# Shaping a minibinder for a DUF4265 protein

A tyrosine offers its aromatic ring from a strand near the start of the target, a DUF4265 domain-containing protein from Curtobacterium. It belongs to a site of strands and loops that mixes nonpolar and charged side chains.

The target sequence, possibly one domain of the protein: MKTDVTDWYLVADWDARPESADVIAARLVDASAAIEVALPVFDGIWTVKDLNVDSADERSWSGLVGSSPYKVDGVAEPARGFTLSLASVISGGSMLHASVTAGAALQTIINKPNEFVLDFRARHFGEAVEIDLPIPADERFRDLGMRIKSIWDASDLRVEFG

The starting design, a helical minibinder of 71 residues: MIDERLKRLYRPVEHKARRLAVESGLPELTQDEKFDQEVYRFAKRALEEGRGDASVEELARKVFEALAAAQ

The two are predicted to dock like this:
Amino acid sequence: MKTDVTDWYLVADWDARPESADVIAARLVDASAAIEVALPVFDGIWTVKDLNVDSADERSWSGLVGSSPYKVDGVAEPARGFTLSLASVISGGSMLHASVTAGAALQTIINKPNEFVLDFRARHFGEAVEIDLPIPADERFRDLGMRIKSIWDASDLRVEFG
Amino acid sequence: MIDERLKRLYRPVEHKARRLAVESGLPELTQDEKFDQEVYRFAKRALEEGRGDASVEELARKVFEALAAAQ
Repeated sequence: MKTDVTDWYLVADWDARPESADVIAARLVDASAAIEVALPVFDGIWTVKDLNVDSADERSWSGLVGSSPYKVDGVAEPARGFTLSLASVISGGSMLHASVTAGAALQTIINKPNEFVLDFRARHFGEAVEIDLPIPADERFRDLGMRIKSIWDASDLRVEFG
Repeated sequence: MIDERLKRLYRPVEHKARRLAVESGLPELTQDEKFDQEVYRFAKRALEEGRGDASVEELARKVFEALAAAQ
């Protein structure tokens, strides 16, 4: 039973801006490093499409980004950029998820077409081990958000705790 | 033209639905415009029906279930 779960959520987004898979890969390396500093329990390994990816391995990122185009009716649409979902199972039942859509050259009507989203579910479940996990203070997570915004050169940042 | 309330609801629902799809072993559901359309549909409907307080988690589950059922 989850009685002491804290969700930290951030979204950095920006208007249409074409970017290559290589540029996006470099930003993913930097974003992952920033996350590892802010959330020391993150071990630097993302699961992407059932593959474990060393977040520092820019070459692996380039291949993954390049093979993950946004699709329209099942067909890759290069002007809509690339999209990835990232997951990390952190010990003690804490969960880290991220998603990115980047390189989109066309604006959308609903929201900005490019985004990086991070959702950290920190479990404070009544065991001392989970209470003692390094849970970022709200200020630390806001600082992470500002760094993520800078890494992606994003125009907007929203940080929520809940 | 997009309501600010819809913008604030859309993104969290989208992310939680992506999370459900990944956790359920169906990440491919999140890589197509259909996914974004379903997020929009459920979020907009909730606001239009005066259920702006519908939980993000409940909406995300509905999005995921609709996409999974269409397989």

All structures here are computed rather than measured, so read every effect on binding as a prediction. Each variant is made from the running best and compared with it, and its substitutions carry forward only if it takes that place. Residues belong to the binder unless marked as the target's.

## 1. R11K + D32N + E33Y

What does R11K + D32N + E33Y do to the starting design?

Result: It is predicted to impair binding. In the start, Arg11 on helix 1 forms salt bridges with target Asp13 and Glu115, while Asp32 and Glu33, where a loop enters helix 3, hold the target's Lys71–Gly74 loop. The variant cannot be placed reliably, so its contacts offer no explanation.

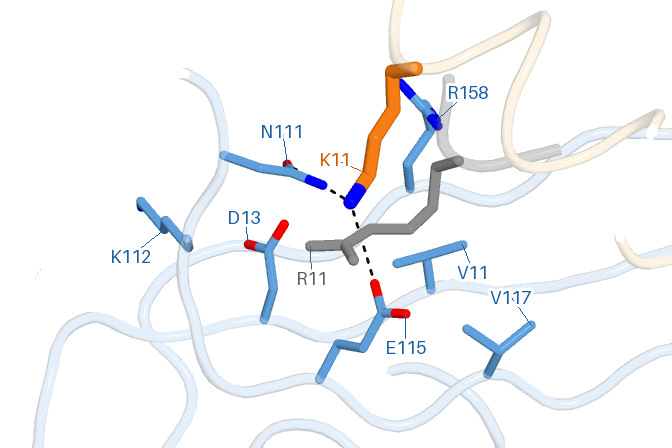
R11K near target Asp13, Asn111 and Glu115, with the old side chain gray, the new one orange and target residues blue. These views use one predicted model apiece and draw its polar contacts as dashes; some don't hold up in repeat predictions, and the text doesn't count them.

## 2. K16R + E23L + D32F

How does the design respond to K16R + E23L + D32F?

Result: It is less likely to bind, by the model. On helix 1, Lys16 pairs with target Asp7 and Glu23 rests against target His97. The new contacts are uncertain, though phenylalanine may fit poorly where Asp32 hydrogen-bonds to the target's backbone.

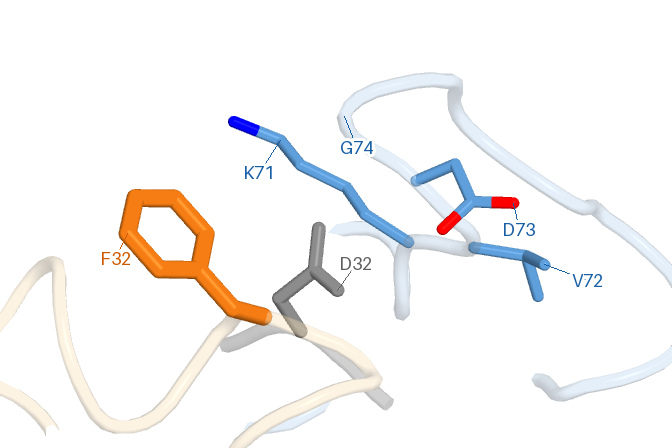
D32F, overlaid on the earlier pose, beside target Lys71 through Gly74.

## 3. I2M + L20I + E33Q

What follows from the conservative substitutions I2M + L20I + E33Q?

Result: The variant is a better predicted binder and becomes the running best. Gln33 keeps the backbone hydrogen bond to target Lys71 and adds contact with target Tyr70. Met2 gives up Ile2's contact with target Ile109, position 20 on helix 1 makes no lasting contact either way, and Arg19 gains a hydrogen bond to target His97. Removing a negative charge near target Asp73 may help, but that substitution is not tested alone.

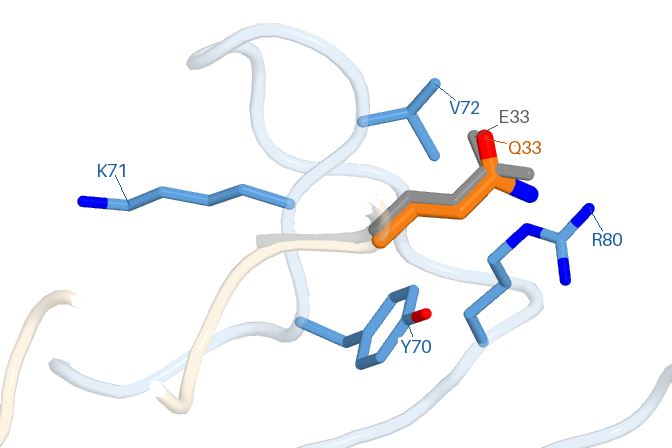
E33Q with target Tyr70, Lys71, Val72 and Arg80.

## 4. H15W + D32I

What happens when H15W + D32I adds hydrophobic bulk?

Result: The design is far less likely to bind, by the model. His15, on helix 1, sits against target Tyr9 and Val117 and hydrogen-bonds to target Glu160. No dependable arrangement emerges for the variant. Tryptophan may crowd the strands, or isoleucine may forfeit Asp32's hydrogen bonds to the target loop.

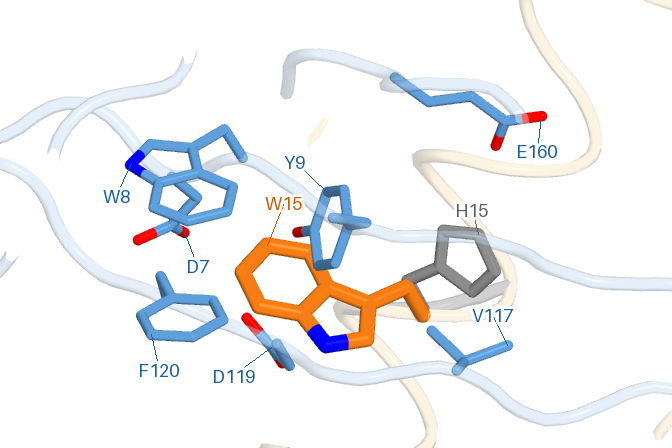
H15W, overlaid on the earlier pose, near target Tyr9, Val117 and Glu160.

## 5. Y10V + V22I + D32G

How does Y10V + V22I + D32G fare?

Result: It gives a poorer predicted binder. On helix 1, Val10 loses the tyrosine's contact with target Ile110, while Ile22 still meets target His97. Gly32 only grazes target Tyr70, without the aspartate's bonds to the backbone of target Asp73 and Gly74. The binder shifts, with Arg19 leaving target His97 and Glu23 pairing with target Arg121. The smaller side chains plausibly loosen its hold.

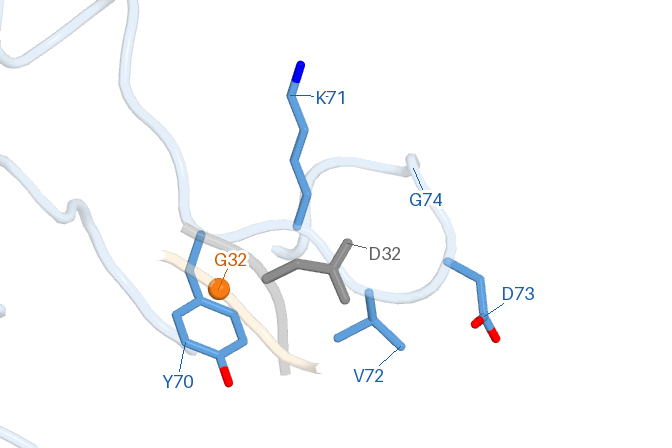
D32G beside target Tyr70 through Gly74.

## 6. R11E + T30E + D32N

What comes of redistributing charge with R11E + T30E + D32N?

Result: This is predicted to impair binding severely. Arg11 pairs with target Glu115 and Glu160, and Thr30 on helix 2 hydrogen-bonds to target Ser85. Glu11 would probably be repelled by those acids, but with several substitutions and no trustworthy placement, the cause stays open.

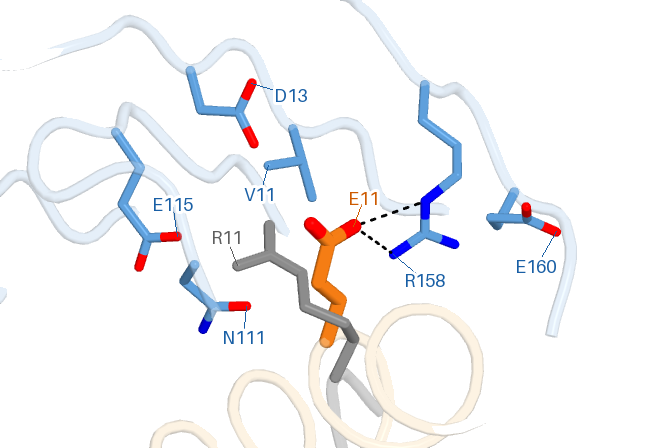
R11E among target Asp13, Glu115, Arg158 and Glu160.

## 7. D32M

What does D32M do alone?

Result: The variant is a far poorer predicted binder. Asp32 lies against target Lys71 and Val72 and hydrogen-bonds to the backbone of target Asp73 and Gly74. With methionine, the binder finds no convincing position. A short carboxylate is well suited to accepting backbone hydrogen bonds, which apparently outweighs the nearby negative charge of target Asp73.

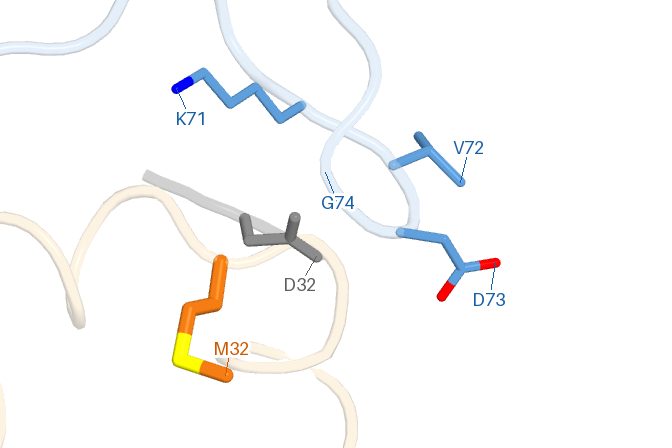
D32M, overlaid on the earlier pose, with target Lys71 through Gly74.

## 8. E14Y + K16R + V22M

How does E14Y + K16R + V22M, all on helix 1, compare?

Result: By the model, it is less likely to bind. Tyr14 removes a like charge near target Glu115 but only brushes the surface, and Met22 keeps the valine's contact with target His97. Arg16 loses the salt bridge to target Asp7. Elsewhere, Arg18 gains a hydrogen bond to target Ser99, while Arg19, Asp32 and Gln33 shed contacts. The losses may outweigh the gains.

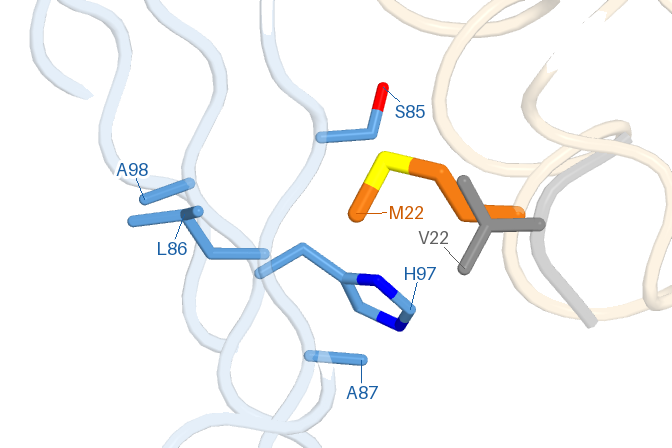
V22M near target Ser85, Ala87 and His97.

## 9. H15F + D32E + Q33Y

What is the effect of H15F + D32E + Q33Y?

Result: It is predicted to impair binding. The new geometry is unresolved, but phenylalanine cannot reproduce His15's hydrogen bond to target Glu160, and Tyr33 brings bulk where glutamine meets the target loop. Glu32 keeps the aspartate's charge yet may reach too far. Any of these could contribute.

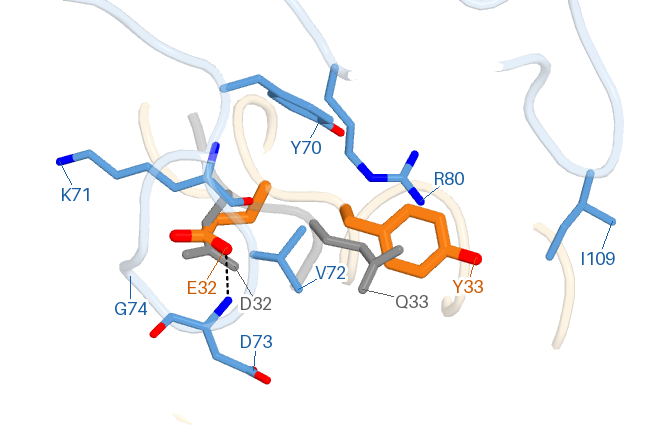
D32E + Q33Y with target Tyr70 through Gly74 and Arg80.

## 10. P12N + E23I + Q33K

Where does P12N + E23I + Q33K lead?

Result: It yields a much poorer predicted binder. Pro12, on helix 1, only skims the target, whereas Glu23 rests on target Met95 and His97, and Gln33 on target Tyr70 and Val72. Lysine might be unwelcome near target Lys71 and Arg80, but the modelled complex is too uncertain to tell.

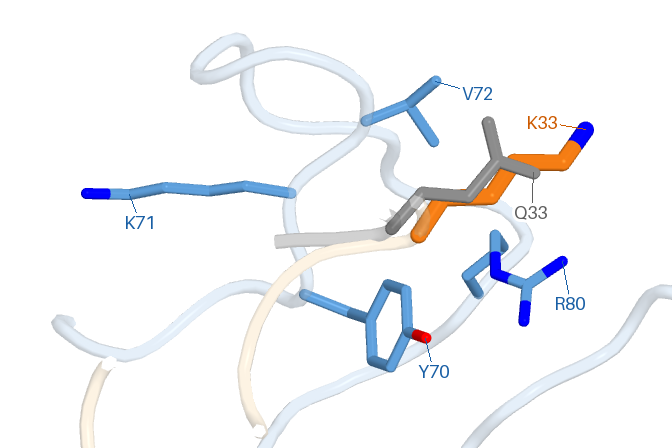
Q33K beside target Tyr70, Lys71, Val72 and Arg80.

## 11. H15Y + D36S + D53V

What changes with H15Y + D36S + D53V?

Result: The design is more likely to bind, by the model, and becomes the running best. Tyr15 keeps the contacts with target Tyr9 and Val117 and reaches target Val11, though the hydrogen bond to target Glu160 goes. Ser36 on helix 3 loses the aspartate's bond to target Tyr70, and position 53 on helix 4 stays off the interface. Broader coverage by the ring is a plausible cause, though it is not isolated.

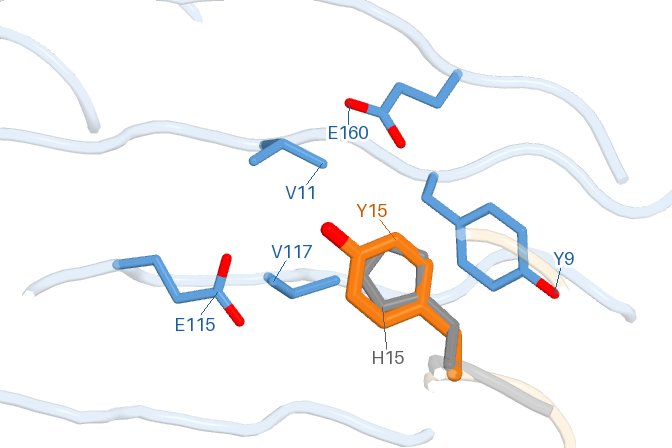
H15Y with target Tyr9, Val11, Val117 and Glu160.

## 12. R11N + K16L + R18L

What if R11N + K16L + R18L removes positive charge from helix 1?

Result: The variant is far less likely to bind, by the model. Arg11 and Lys16 form salt bridges with target Glu160 and Asp7, respectively, and Arg18 leans on target Ser99. Neutral replacements cannot keep those bridges, which may be why no reliable complex appears.

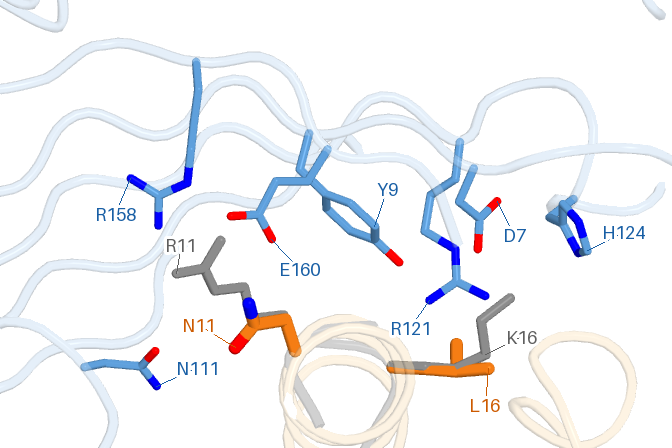
R11N + K16L, overlaid on the earlier pose, near target Asp7, Arg158 and Glu160.

## 13. D32Y + Q33P

How does the entry to helix 3 take D32Y + Q33P?

Result: The pair is predicted to impair binding greatly. The new contacts cannot be established. However, tyrosine lacks Asp32's compact carboxylate, and proline, having no backbone NH, could disrupt Gln33's backbone pairing with target Lys71.

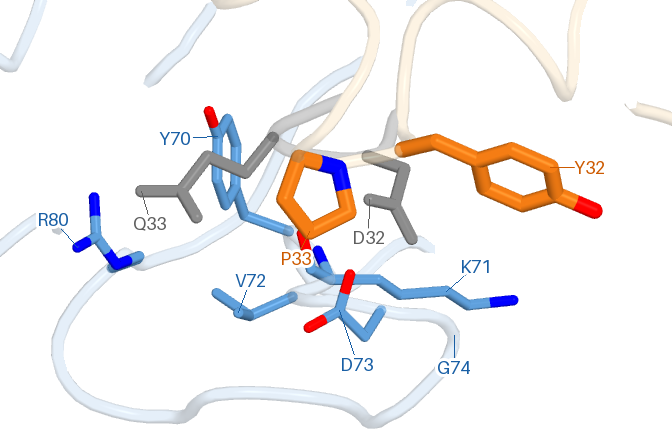
D32Y + Q33P, overlaid on the earlier pose, beside target Tyr70 through Gly74.

## 14. K16L + D32S + Q33E

What about K16L + D32S + Q33E?

Result: This is a far poorer predicted binder. Leu16 cannot form lysine's salt bridge with target Asp7, Ser32 may be too short to replace aspartate at the target loop, and Glu33 restores a negative charge there. With the binder's placement in doubt, these remain inferences.

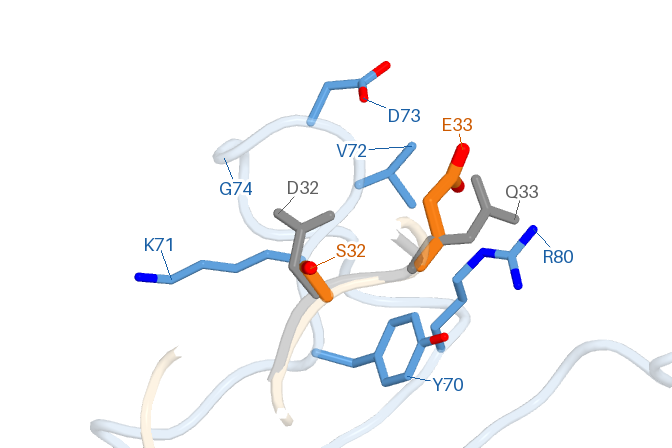
D32S + Q33E, overlaid on the earlier pose, with target Tyr70 through Gly74.

## 15. P12L

What does P12L do within helix 1?

Result: It is predicted to improve binding and joins the running best. Where proline only skims target Tyr9, Phe161 and Gly162, leucine settles against them. Arg8 also gains a hydrogen bond to the backbone of target Phe161. The larger nonpolar side chain probably fills spare room, and it may steady the helix too.

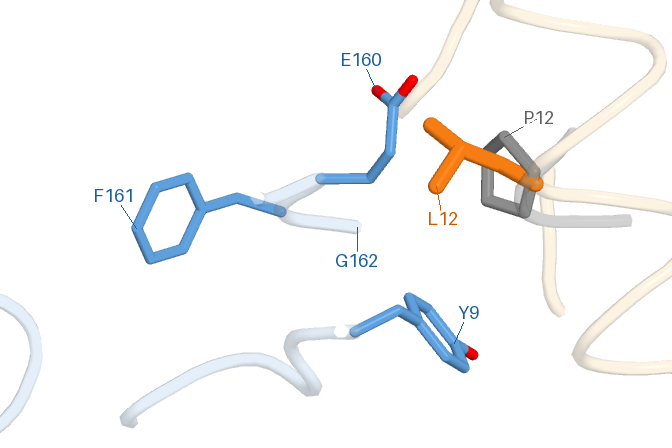
P12L near target Tyr9, Phe161 and Gly162.

## 16. Y15R

What happens when Y15R exchanges a ring for a positive charge?

Result: By the model, the design is much less likely to bind. Tyr15 covers target Tyr9, Val11 and Val117 and now hydrogen-bonds to target Glu115, whereas the arginine variant has no well-defined position. Despite the surrounding acids, this patch seems to prefer a ring to a flexible, charged chain.

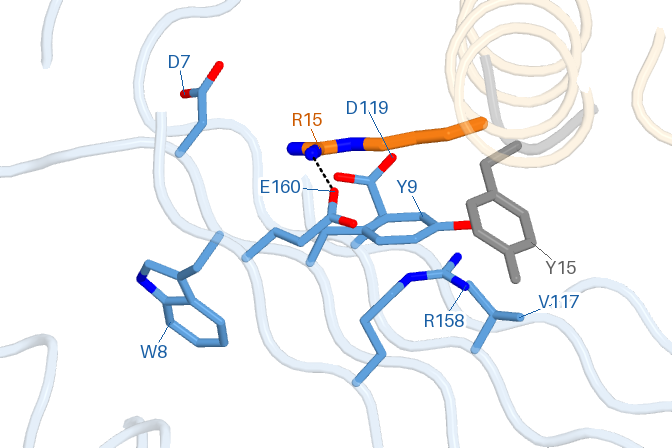
Y15R among target Tyr9, Val117, Asp119 and Glu160.

## 17. R19P + V56S

How does R19P + V56S, on helices 1 and 4, turn out?

Result: The variant is a better predicted binder and takes over as the running best. Pro19 gives up arginine's salt bridges with target Asp7 and Asp119, keeps contact with target His97, and rests against target Arg121, formerly a nearby like charge. Ser56 lightly touches target Gly162, where valine has no lasting contact, and Tyr15 gains a hydrogen bond to target Arg158. Proline often strains helices, but relief of repulsion may compensate here. Neither substitution is tested alone.

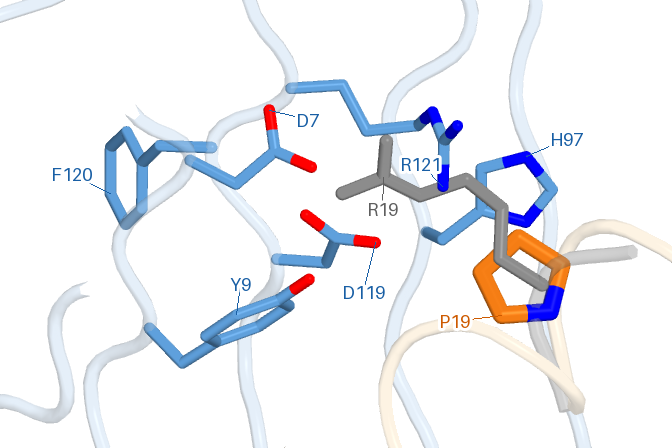
R19P with target Asp7, His97, Asp119 and Arg121.

## 18. R8M + S56N

What does R8M + S56N bring?

Result: It is predicted to impair binding sharply. Asn56 gains a hydrogen bond to the backbone of target Gly162, but Met8 on helix 1 loses arginine's bond to that of target Phe161. Tyr15, Arg18 and Val22 also lose contacts, suggesting that the helix sits less snugly.

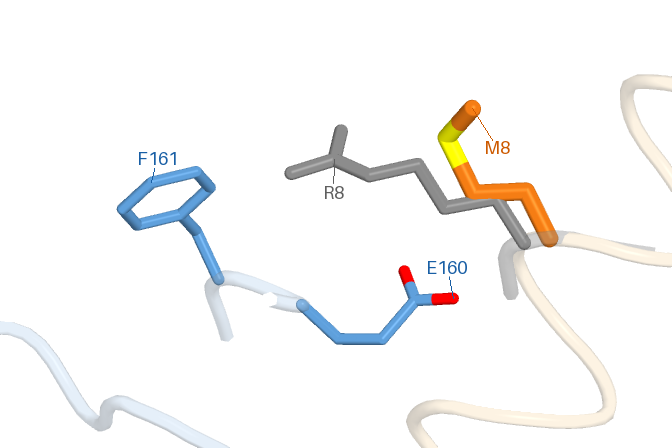
R8M beside target Glu160 and Phe161.

## What the target wants

Variant 17 is the overall best and a far better predicted binder than the start, with a confidently modelled interface. It carries I2M + P12L + H15Y + R19P + L20I + E33Q + D36S + D53V + V56S.

Its sequence: MMDERLKRLYRLVEYKARPIAVESGLPELTQDQKFSQEVYRFAKRALEEGRGVASSEELARKVFEALAAAQ

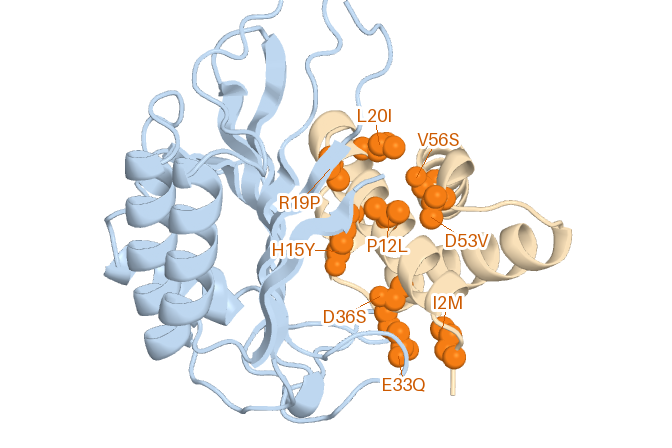
The whole final complex, with the target pale blue, the binder pale orange and side chains that differ from the start as orange spheres.

The predictions favor a binder that covers the target's strands with helix 1 and holds the target's Lys71–Gly74 loop through hydrogen bonds. Single substitutions give the clearest lessons: a nonpolar leucine at 12 against target Tyr9 and Phe161, a tyrosine at 15 over target Val11 and Val117, and an aspartate at 32 for the loop backbone.

Less directly, they favor a neutral glutamine at 33, with its backbone free to pair with target Lys71, an uncharged residue at 19 beside target Arg121, and basic side chains at 8, 11 and 16. They argue against arginine at 15, against neutralizing Arg11, Lys16 and Arg18 together, and against replacing Asp32, since every variant without it is a poorer predicted binder.